# Reshaping a minibinder for a Pseudomonas cupin protein

The starting design is a helical minibinder of 70 residues, lying against strands and loops of its target, an (S)-ureidoglycine aminohydrolase cupin domain-containing protein from Pseudomonas. Every structure and binding effect here is computed rather than measured.

Target: MIKVETPDSRQLEVISTWQTWEKEVCEFDWSYTQKEQFYILEGSAIISAKPSEQVAIKPGDFVTIEKGVESRWTITSAIKKHFKFFP

Starting design: MDEEVERLFEQYDTPQLEQMLDAVRRGDRPPGSYAVGSRMAKAYGMSEEEFYRRYEELLERELERRRREQ

Here is the predicted structure of the unmutated complex.
Amino acid sequence: MIKVETPDSRQLEVISTWQTWEKEVCEFDWSYTQKEQFYILEGSAIISAKPSEQVAIKPGDFVTIEKGVESRWTITSAIKKHFKFFP
Amino acid sequence: MDEEVERLFEQYDTPQLEQMLDAVRRGDRPPGSYAVGSRMAKAYGMSEEEFYRRYEELLERELERRRREQ
């Protein structure tokens, strides 16, 4: 499951302390053995999850990808995100 | 530098680290490394290439350590 939402200002304060990740336009697969939450600062992507879930993400989106998701990222504009992985 | 990077690995389980190592070996920048790597490389006075070469070595070392402790 992939959930997309807009965080409030208190959430953003916490999120702004998380590490950042950047990636140019590309495609890659990622298997989620841990839950990830991330907040998009710049760029855009389409994330496809098996068997049929697909979401488009953009700046301002706060995304949760649950443990067990088998995904493919299609980065359509260079991404910058705050992210955290959870045990 | 090594200690700072190794502290970042603590949040990842072993399968995640393995996937990160595979990505770095392909020339990709796995989640958890790219923007930190650019800032850390600059802060430590090294190129990004030098940083990610060391990052790969540290991933290998951490995975070997975990395997021995299993």

Binder residues Q16, Q19 and M20 in helix 2, with P30 and P31 in helix 3, gather around target W30. Binder Y12 rests on target F85, while binder D13 and P15 meet the target loop at T33. Binder Y34 and A35 cover target W21 and E22.

Each step mutates the incumbent, the best binder so far, and is judged against it.

## 1. What do Q19F, P31A and G32T do?

The modelled interaction gets weaker, and the starting design stays. Binder Q19 had touched target W30 and hydrogen-bonded to the backbone of target S31. Binder P31 also met target W30, and G32 grazed target W21 and F83. The variant cannot be placed reliably. Phenylalanine cannot make glutamine's side-chain hydrogen bond, but any of the three mutations could be responsible.

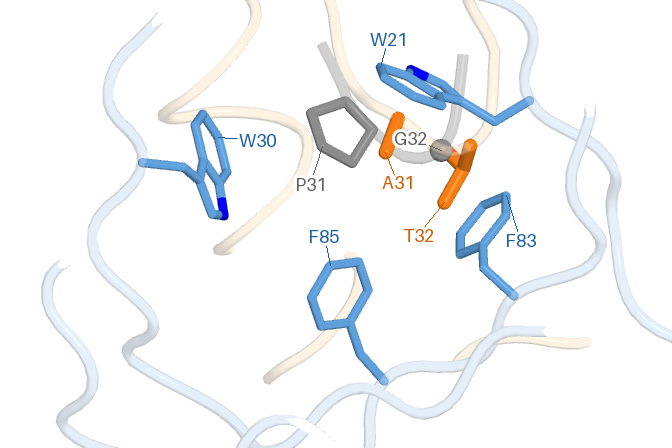
P31A and G32T near target W21, W30, F83 and F85, with old side chains gray, new ones orange and target residues blue. Only one of the repeated predictions is pictured each time, with dashes for its possible hydrogen bonds; the discussion ignores those that don't recur across predictions.

## 2. How does P15G fare?

It comes out behind in the prediction and is dropped. The proline in helix 2 had rested against target T33, and with glycine no dependable binding position emerges. Losing the ring plausibly removes both a contact surface and a restraint on the backbone.

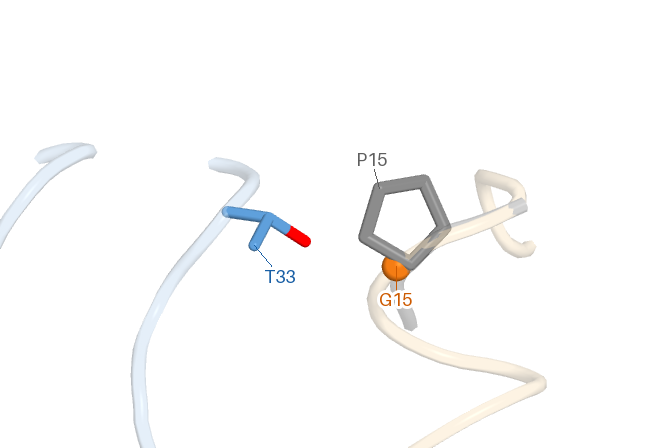
P15G beside target T33.

## 3. What follows from Q11M, P30A and G32A?

Predicted affinity rises, making this the incumbent. In helix 1, M11 gives up glutamine's hydrogen bond to target Q19 and lies against target F83, K84 and F85, keeping its backbone bond to target Q34. A flexible, nonpolar side chain suits those aromatic rings. Binder position 30 moves from target W30 to K23 and F28, while A32 makes no lasting contact.

The whole binder shifts, and its Q16 leaves target F85 to hydrogen-bond with target T33. No single mutation can be given the credit.

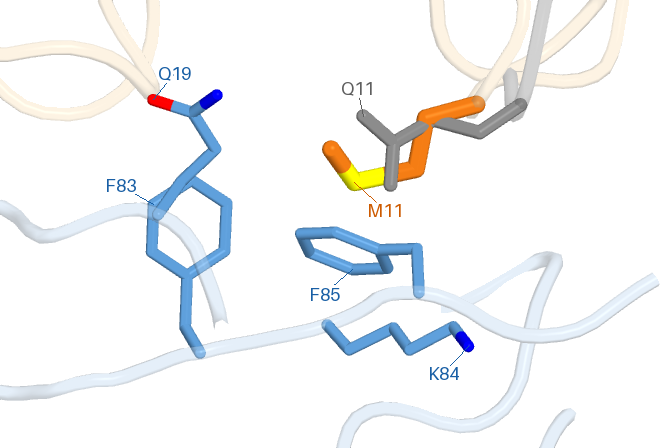
Q11M among target Q19, F83, K84 and F85.

## 4. What does A35I change?

The variant is expected to be a weaker binder and is set aside. Alanine in helix 3 only brushed target W21 and F83, and the larger isoleucine merely brushes W21. Elsewhere, binder M11 and D13 lose their backbone bonds to target Q34, although binder Q16 gains a bond there. The extra bulk may disturb the fit without burying useful surface.

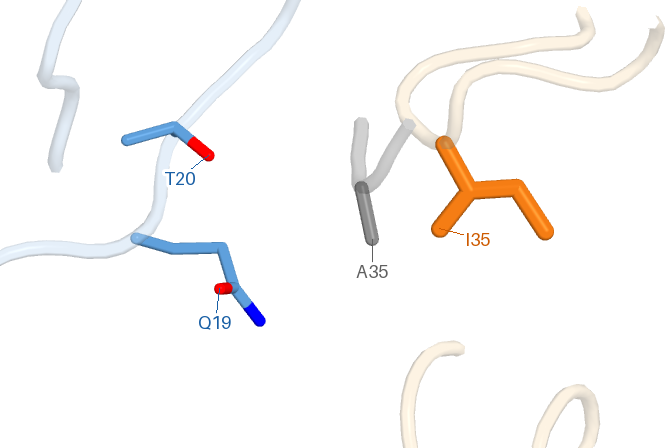
A35I with target Q19 and T20.

## 5. Where do D28M and Y34N lead?

Predicted affinity falls sharply, so the incumbent stands. Binder D28, in a loop, had scarcely reached target F28, whereas Y34 in helix 3 lay against target W30 and F85. The variant has no trustworthy placement. Replacing a broad ring with a short amide is the likelier cause, though this step does not separate the mutations.

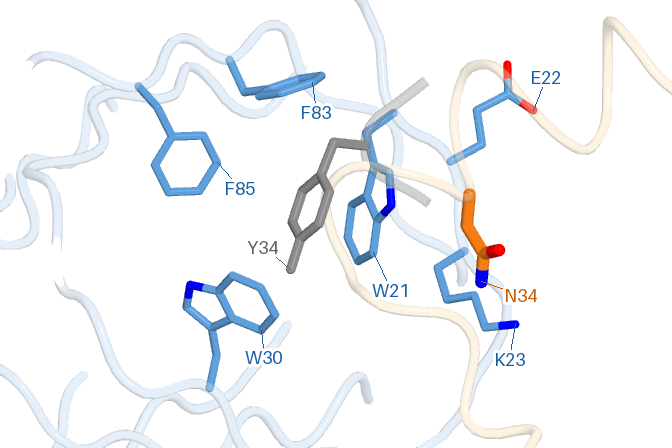
Y34N laid onto the earlier design's pose, near target W21, W30, F83 and F85.

## 6. What happens with D13Q, Q19R and M20W?

The modelled interaction gets much weaker, and none is kept. Binder D13 had hydrogen-bonded from its loop to target T33 and Q34, while binder Q19 and M20 flanked target W30. All three replacements are larger, so crowding is possible, but the variant's position is too uncertain to show it.

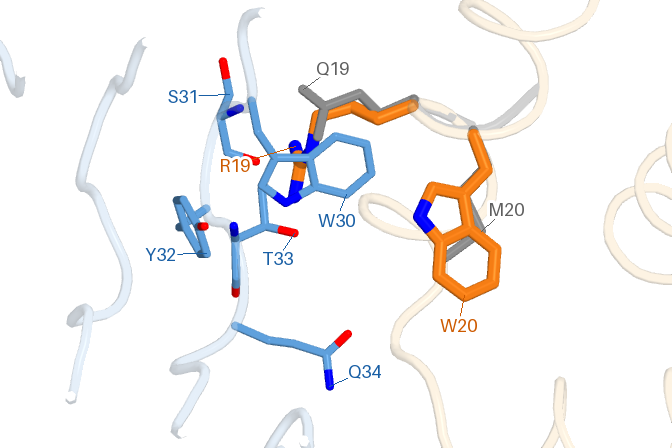
Q19R and M20W laid onto the earlier design's pose, along target W30 to Q34.

## 7. How do Y12F and Q16A compare?

The prediction is about level, and the incumbent stays. In the binder's loop, F12 touches target F85 as tyrosine did, suggesting that the hydroxyl is dispensable here. A16 still meets target W30 but loses glutamine's hydrogen bonds to target T33. New bonds from binder S33 to target K23 and from binder S38 to target E24 may offset that loss.

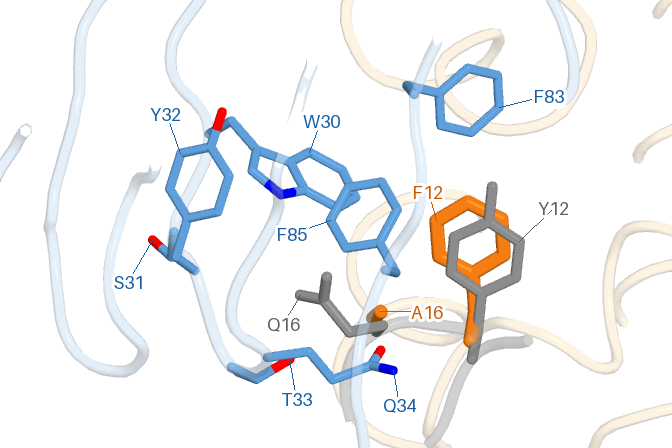
Q16A and Y12F near target W30, T33, Q34 and F85.

## 8. What comes of Q19V with D28M?

The pair finishes far behind in the prediction and is discarded, with no reliable bound arrangement. Valine cannot reproduce the hydrogen bond from binder Q19 to the backbone of target S31, and its branching suits helices poorly. Binder D28 had little contact to lose, but D28M also appears in step 5, so it remains a suspect.

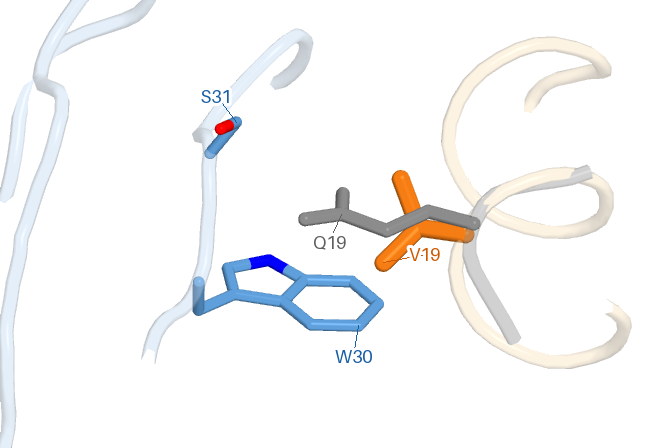
Q19V laid onto the earlier design's pose, beside target W30 and S31.

## 9. What does Q19R do alone?

It is expected to be a much weaker binder and is not retained. No convincing complex emerges, and this time the cause is isolated. Glutamine had fitted against target W30 and S31 while bonding to the strand's backbone. Arginine can donate hydrogen bonds too, but it is longer and charged. Together with the phenylalanine and valine variants, this suggests that the site favors a neutral amide of glutamine's reach.

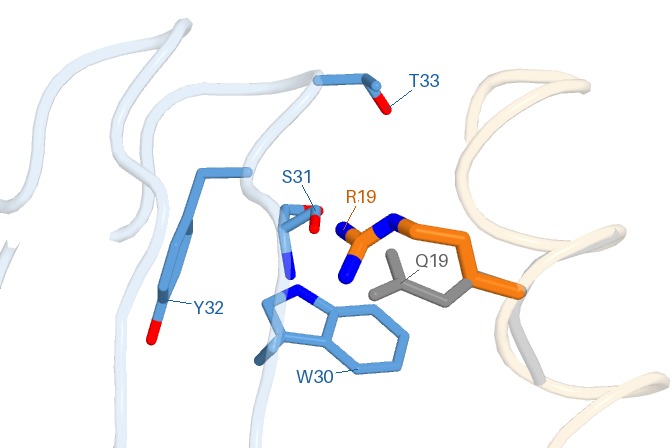
Q19R laid onto the earlier design's pose, near target W30, S31, Y32 and T33.

## 10. How do Q16L, M20V and Y34V fare?

Predicted affinity drops steeply, leaving the incumbent in place. All three original residues touched target W30, and binder Q16 also bonded to target T33. The new contacts cannot be read with confidence. The replacements are all nonpolar, so hydrophobicity alone seems insufficient, perhaps because valine lacks the reach of methionine or tyrosine.

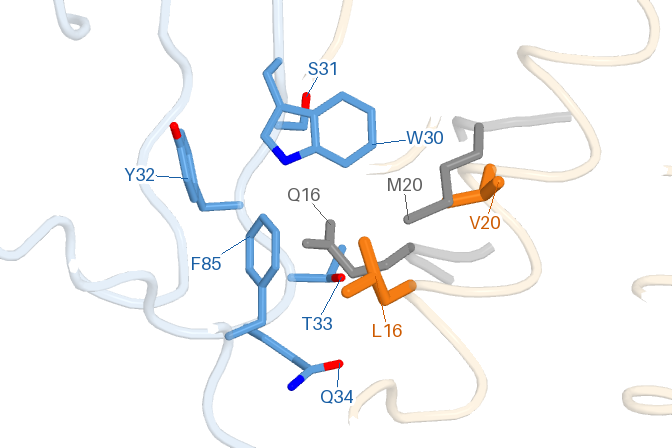
Q16L and M20V near target W30, T33, Q34 and F85.

## 11. What is the effect of L8I, Y12F and P15V?

The modelled interaction weakens, and the mutations are dropped. Binder L8 in helix 1 had touched target Q19, with binder Y12 on target F85 and P15 on target T33. The variant finds no dependable seat. Since Y12F was tolerated in step 7 and P15G was not in step 2, suspicion falls on losing the proline, though L8I may contribute.

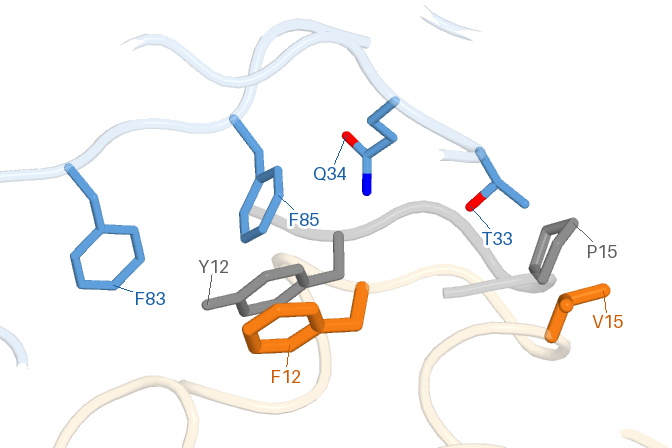
Y12F and P15V near target T33, Q34, F83 and F85.

## 12. Where does P31Q lead?

It comes out ahead in the prediction and becomes the incumbent. Proline in helix 3 had leaned on target F28 and W30. Glutamine instead lies against target D29 and hydrogen-bonds to its backbone, a natural pairing for an amide and an exposed strand.

Nearby, binder A30 and S33 gain hydrogen bonds to target K23, while binder M11 and D13 lose their backbone bonds to target Q34. The gains around helix 3 appear to outweigh the losses.

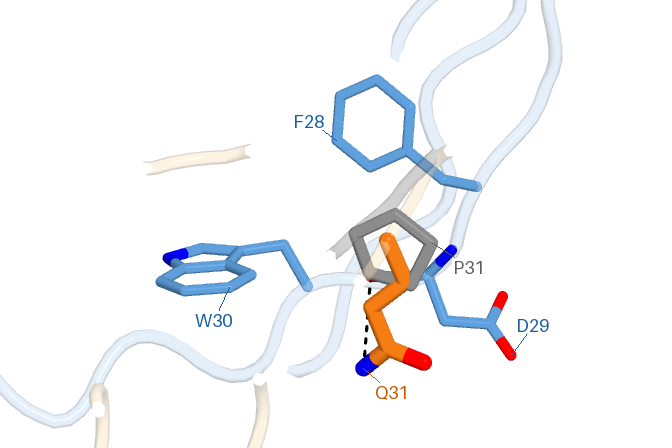
P31Q beside target F28, D29 and W30, with the old binder laid onto the new pose.

## 13. What do M40G and E62A change?

Predicted affinity rises greatly, and both are carried forward. Neither binder position 40, in a loop, nor 62, in helix 4, holds a steady contact before or after. Binder S38 settles against target E22, while binder R39 loses its salt bridge to that residue and binder Y34 its hydrogen bond to target E36.

These contacts do not explain so large a gain. Glycine might let the loop relax, but neither mutation is tested alone.

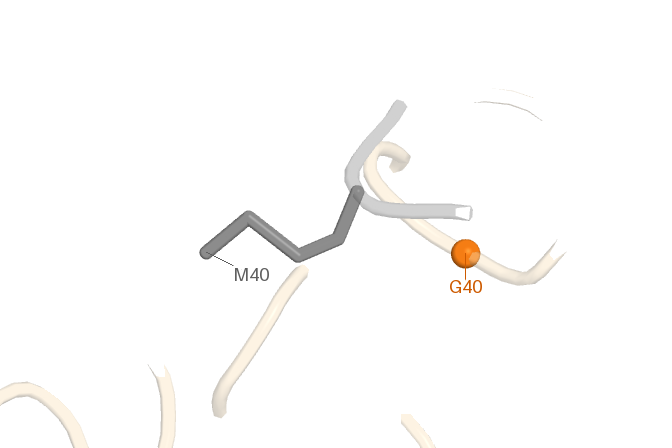
M40G, with no target residue close enough to be drawn.

## 14. What follows from Y12M, Q16R and M20E?

The modelled interaction becomes far weaker, so the incumbent holds. M12 keeps tyrosine's contact with target F85 but loses target W30. R16 trades a hydrogen bond to target Q34 for a salt bridge with target E36, and E20 puts a charge where methionine met target W30. Poorer nonpolar cover of that tryptophan may cost more than the salt bridge returns, though the effects cannot be separated.

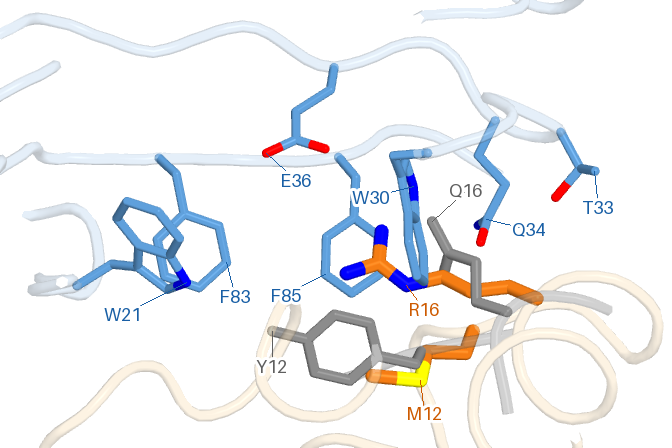
Q16R and Y12M near target W30, Q34, E36 and F85.

## 15. How do D13G and S33D compare?

They fall behind in the prediction and are left out. G13 loses aspartate's hydrogen bond to target T33 and bonds through its backbone to target Q34. In helix 3, D33 replaces serine's hydrogen bond to target K23 with a salt bridge and adds a backbone bond to target W21. Meanwhile, binder Y12 loses target W30. The new polar contacts apparently do not repay the losses, and either mutation could be at fault.

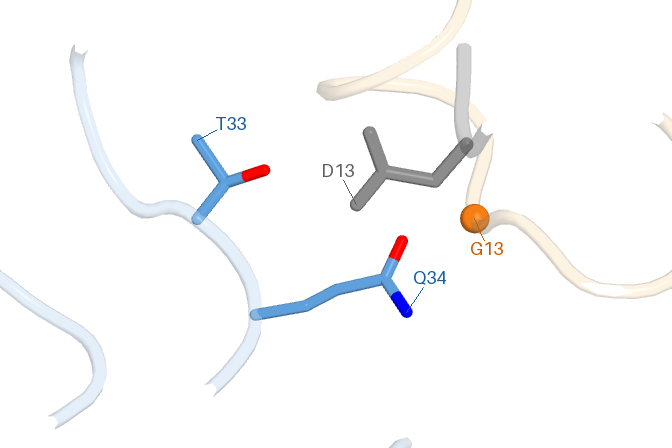
D13G beside target T33 and Q34.

## 16. What does Y12V do?

Predicted affinity falls a long way, and the incumbent is unchanged. Tyrosine had spanned target W30 and F85, whereas valine reaches only F85. New contacts elsewhere, including a hydrogen bond from binder Q16 to target W30, do not compensate. With phenylalanine tolerated in step 7 and methionine also losing target W30 in step 14, an aromatic ring seems to be what matters here.

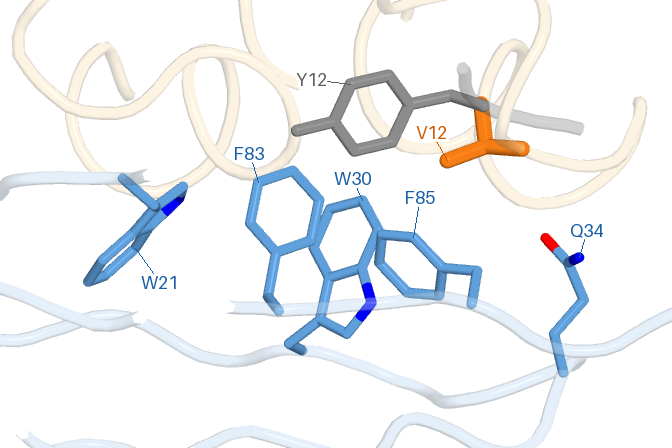
Y12V near target W21, W30, F83 and F85.

## What this target wants from a binder

The best design comes from step 13 and carries Q11M, P30A, P31Q, G32A, M40G and E62A. It is expected to be a far stronger binder than the start, and its interface is modelled with confidence.

Final design: MDEEVERLFEMYDTPQLEQMLDAVRRGDRAQASYAVGSRGAKAYGMSEEEFYRRYEELLERALERRRREQ

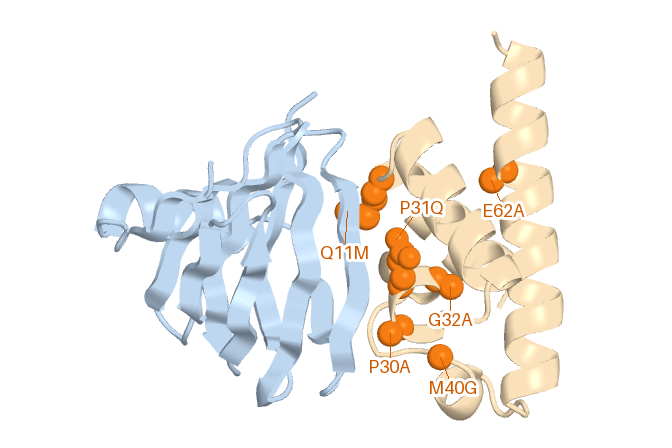
The final complex, with the target pale blue, the binder pale orange and side chains that differ from the start as orange spheres.

The predictions favor broad cover of the target's aromatic surface, centered on W30. That means a ring at binder position 12 spanning target W30 and F85. It probably also means tyrosine at binder 34 against target W21, F28 and W30, and long nonpolar side chains at binder 11 and 20, although those positions changed only alongside others.

Around this core, they favor glutamines at binder 19 and 31, bonding to the backbone of target S31 and D29, and proline at binder 15 against target T33. Binder D13 and S33 add hydrogen bonds to target T33 and K23. Binder G40 and A62 are favored as a pair, for reasons that remain unclear.

The predictions argue against replacing binder Q19 or P15, shrinking the binder's rings at 12 and 34, or putting isoleucine at its position 35. They also caution against trading contact with target W30 for a new salt bridge.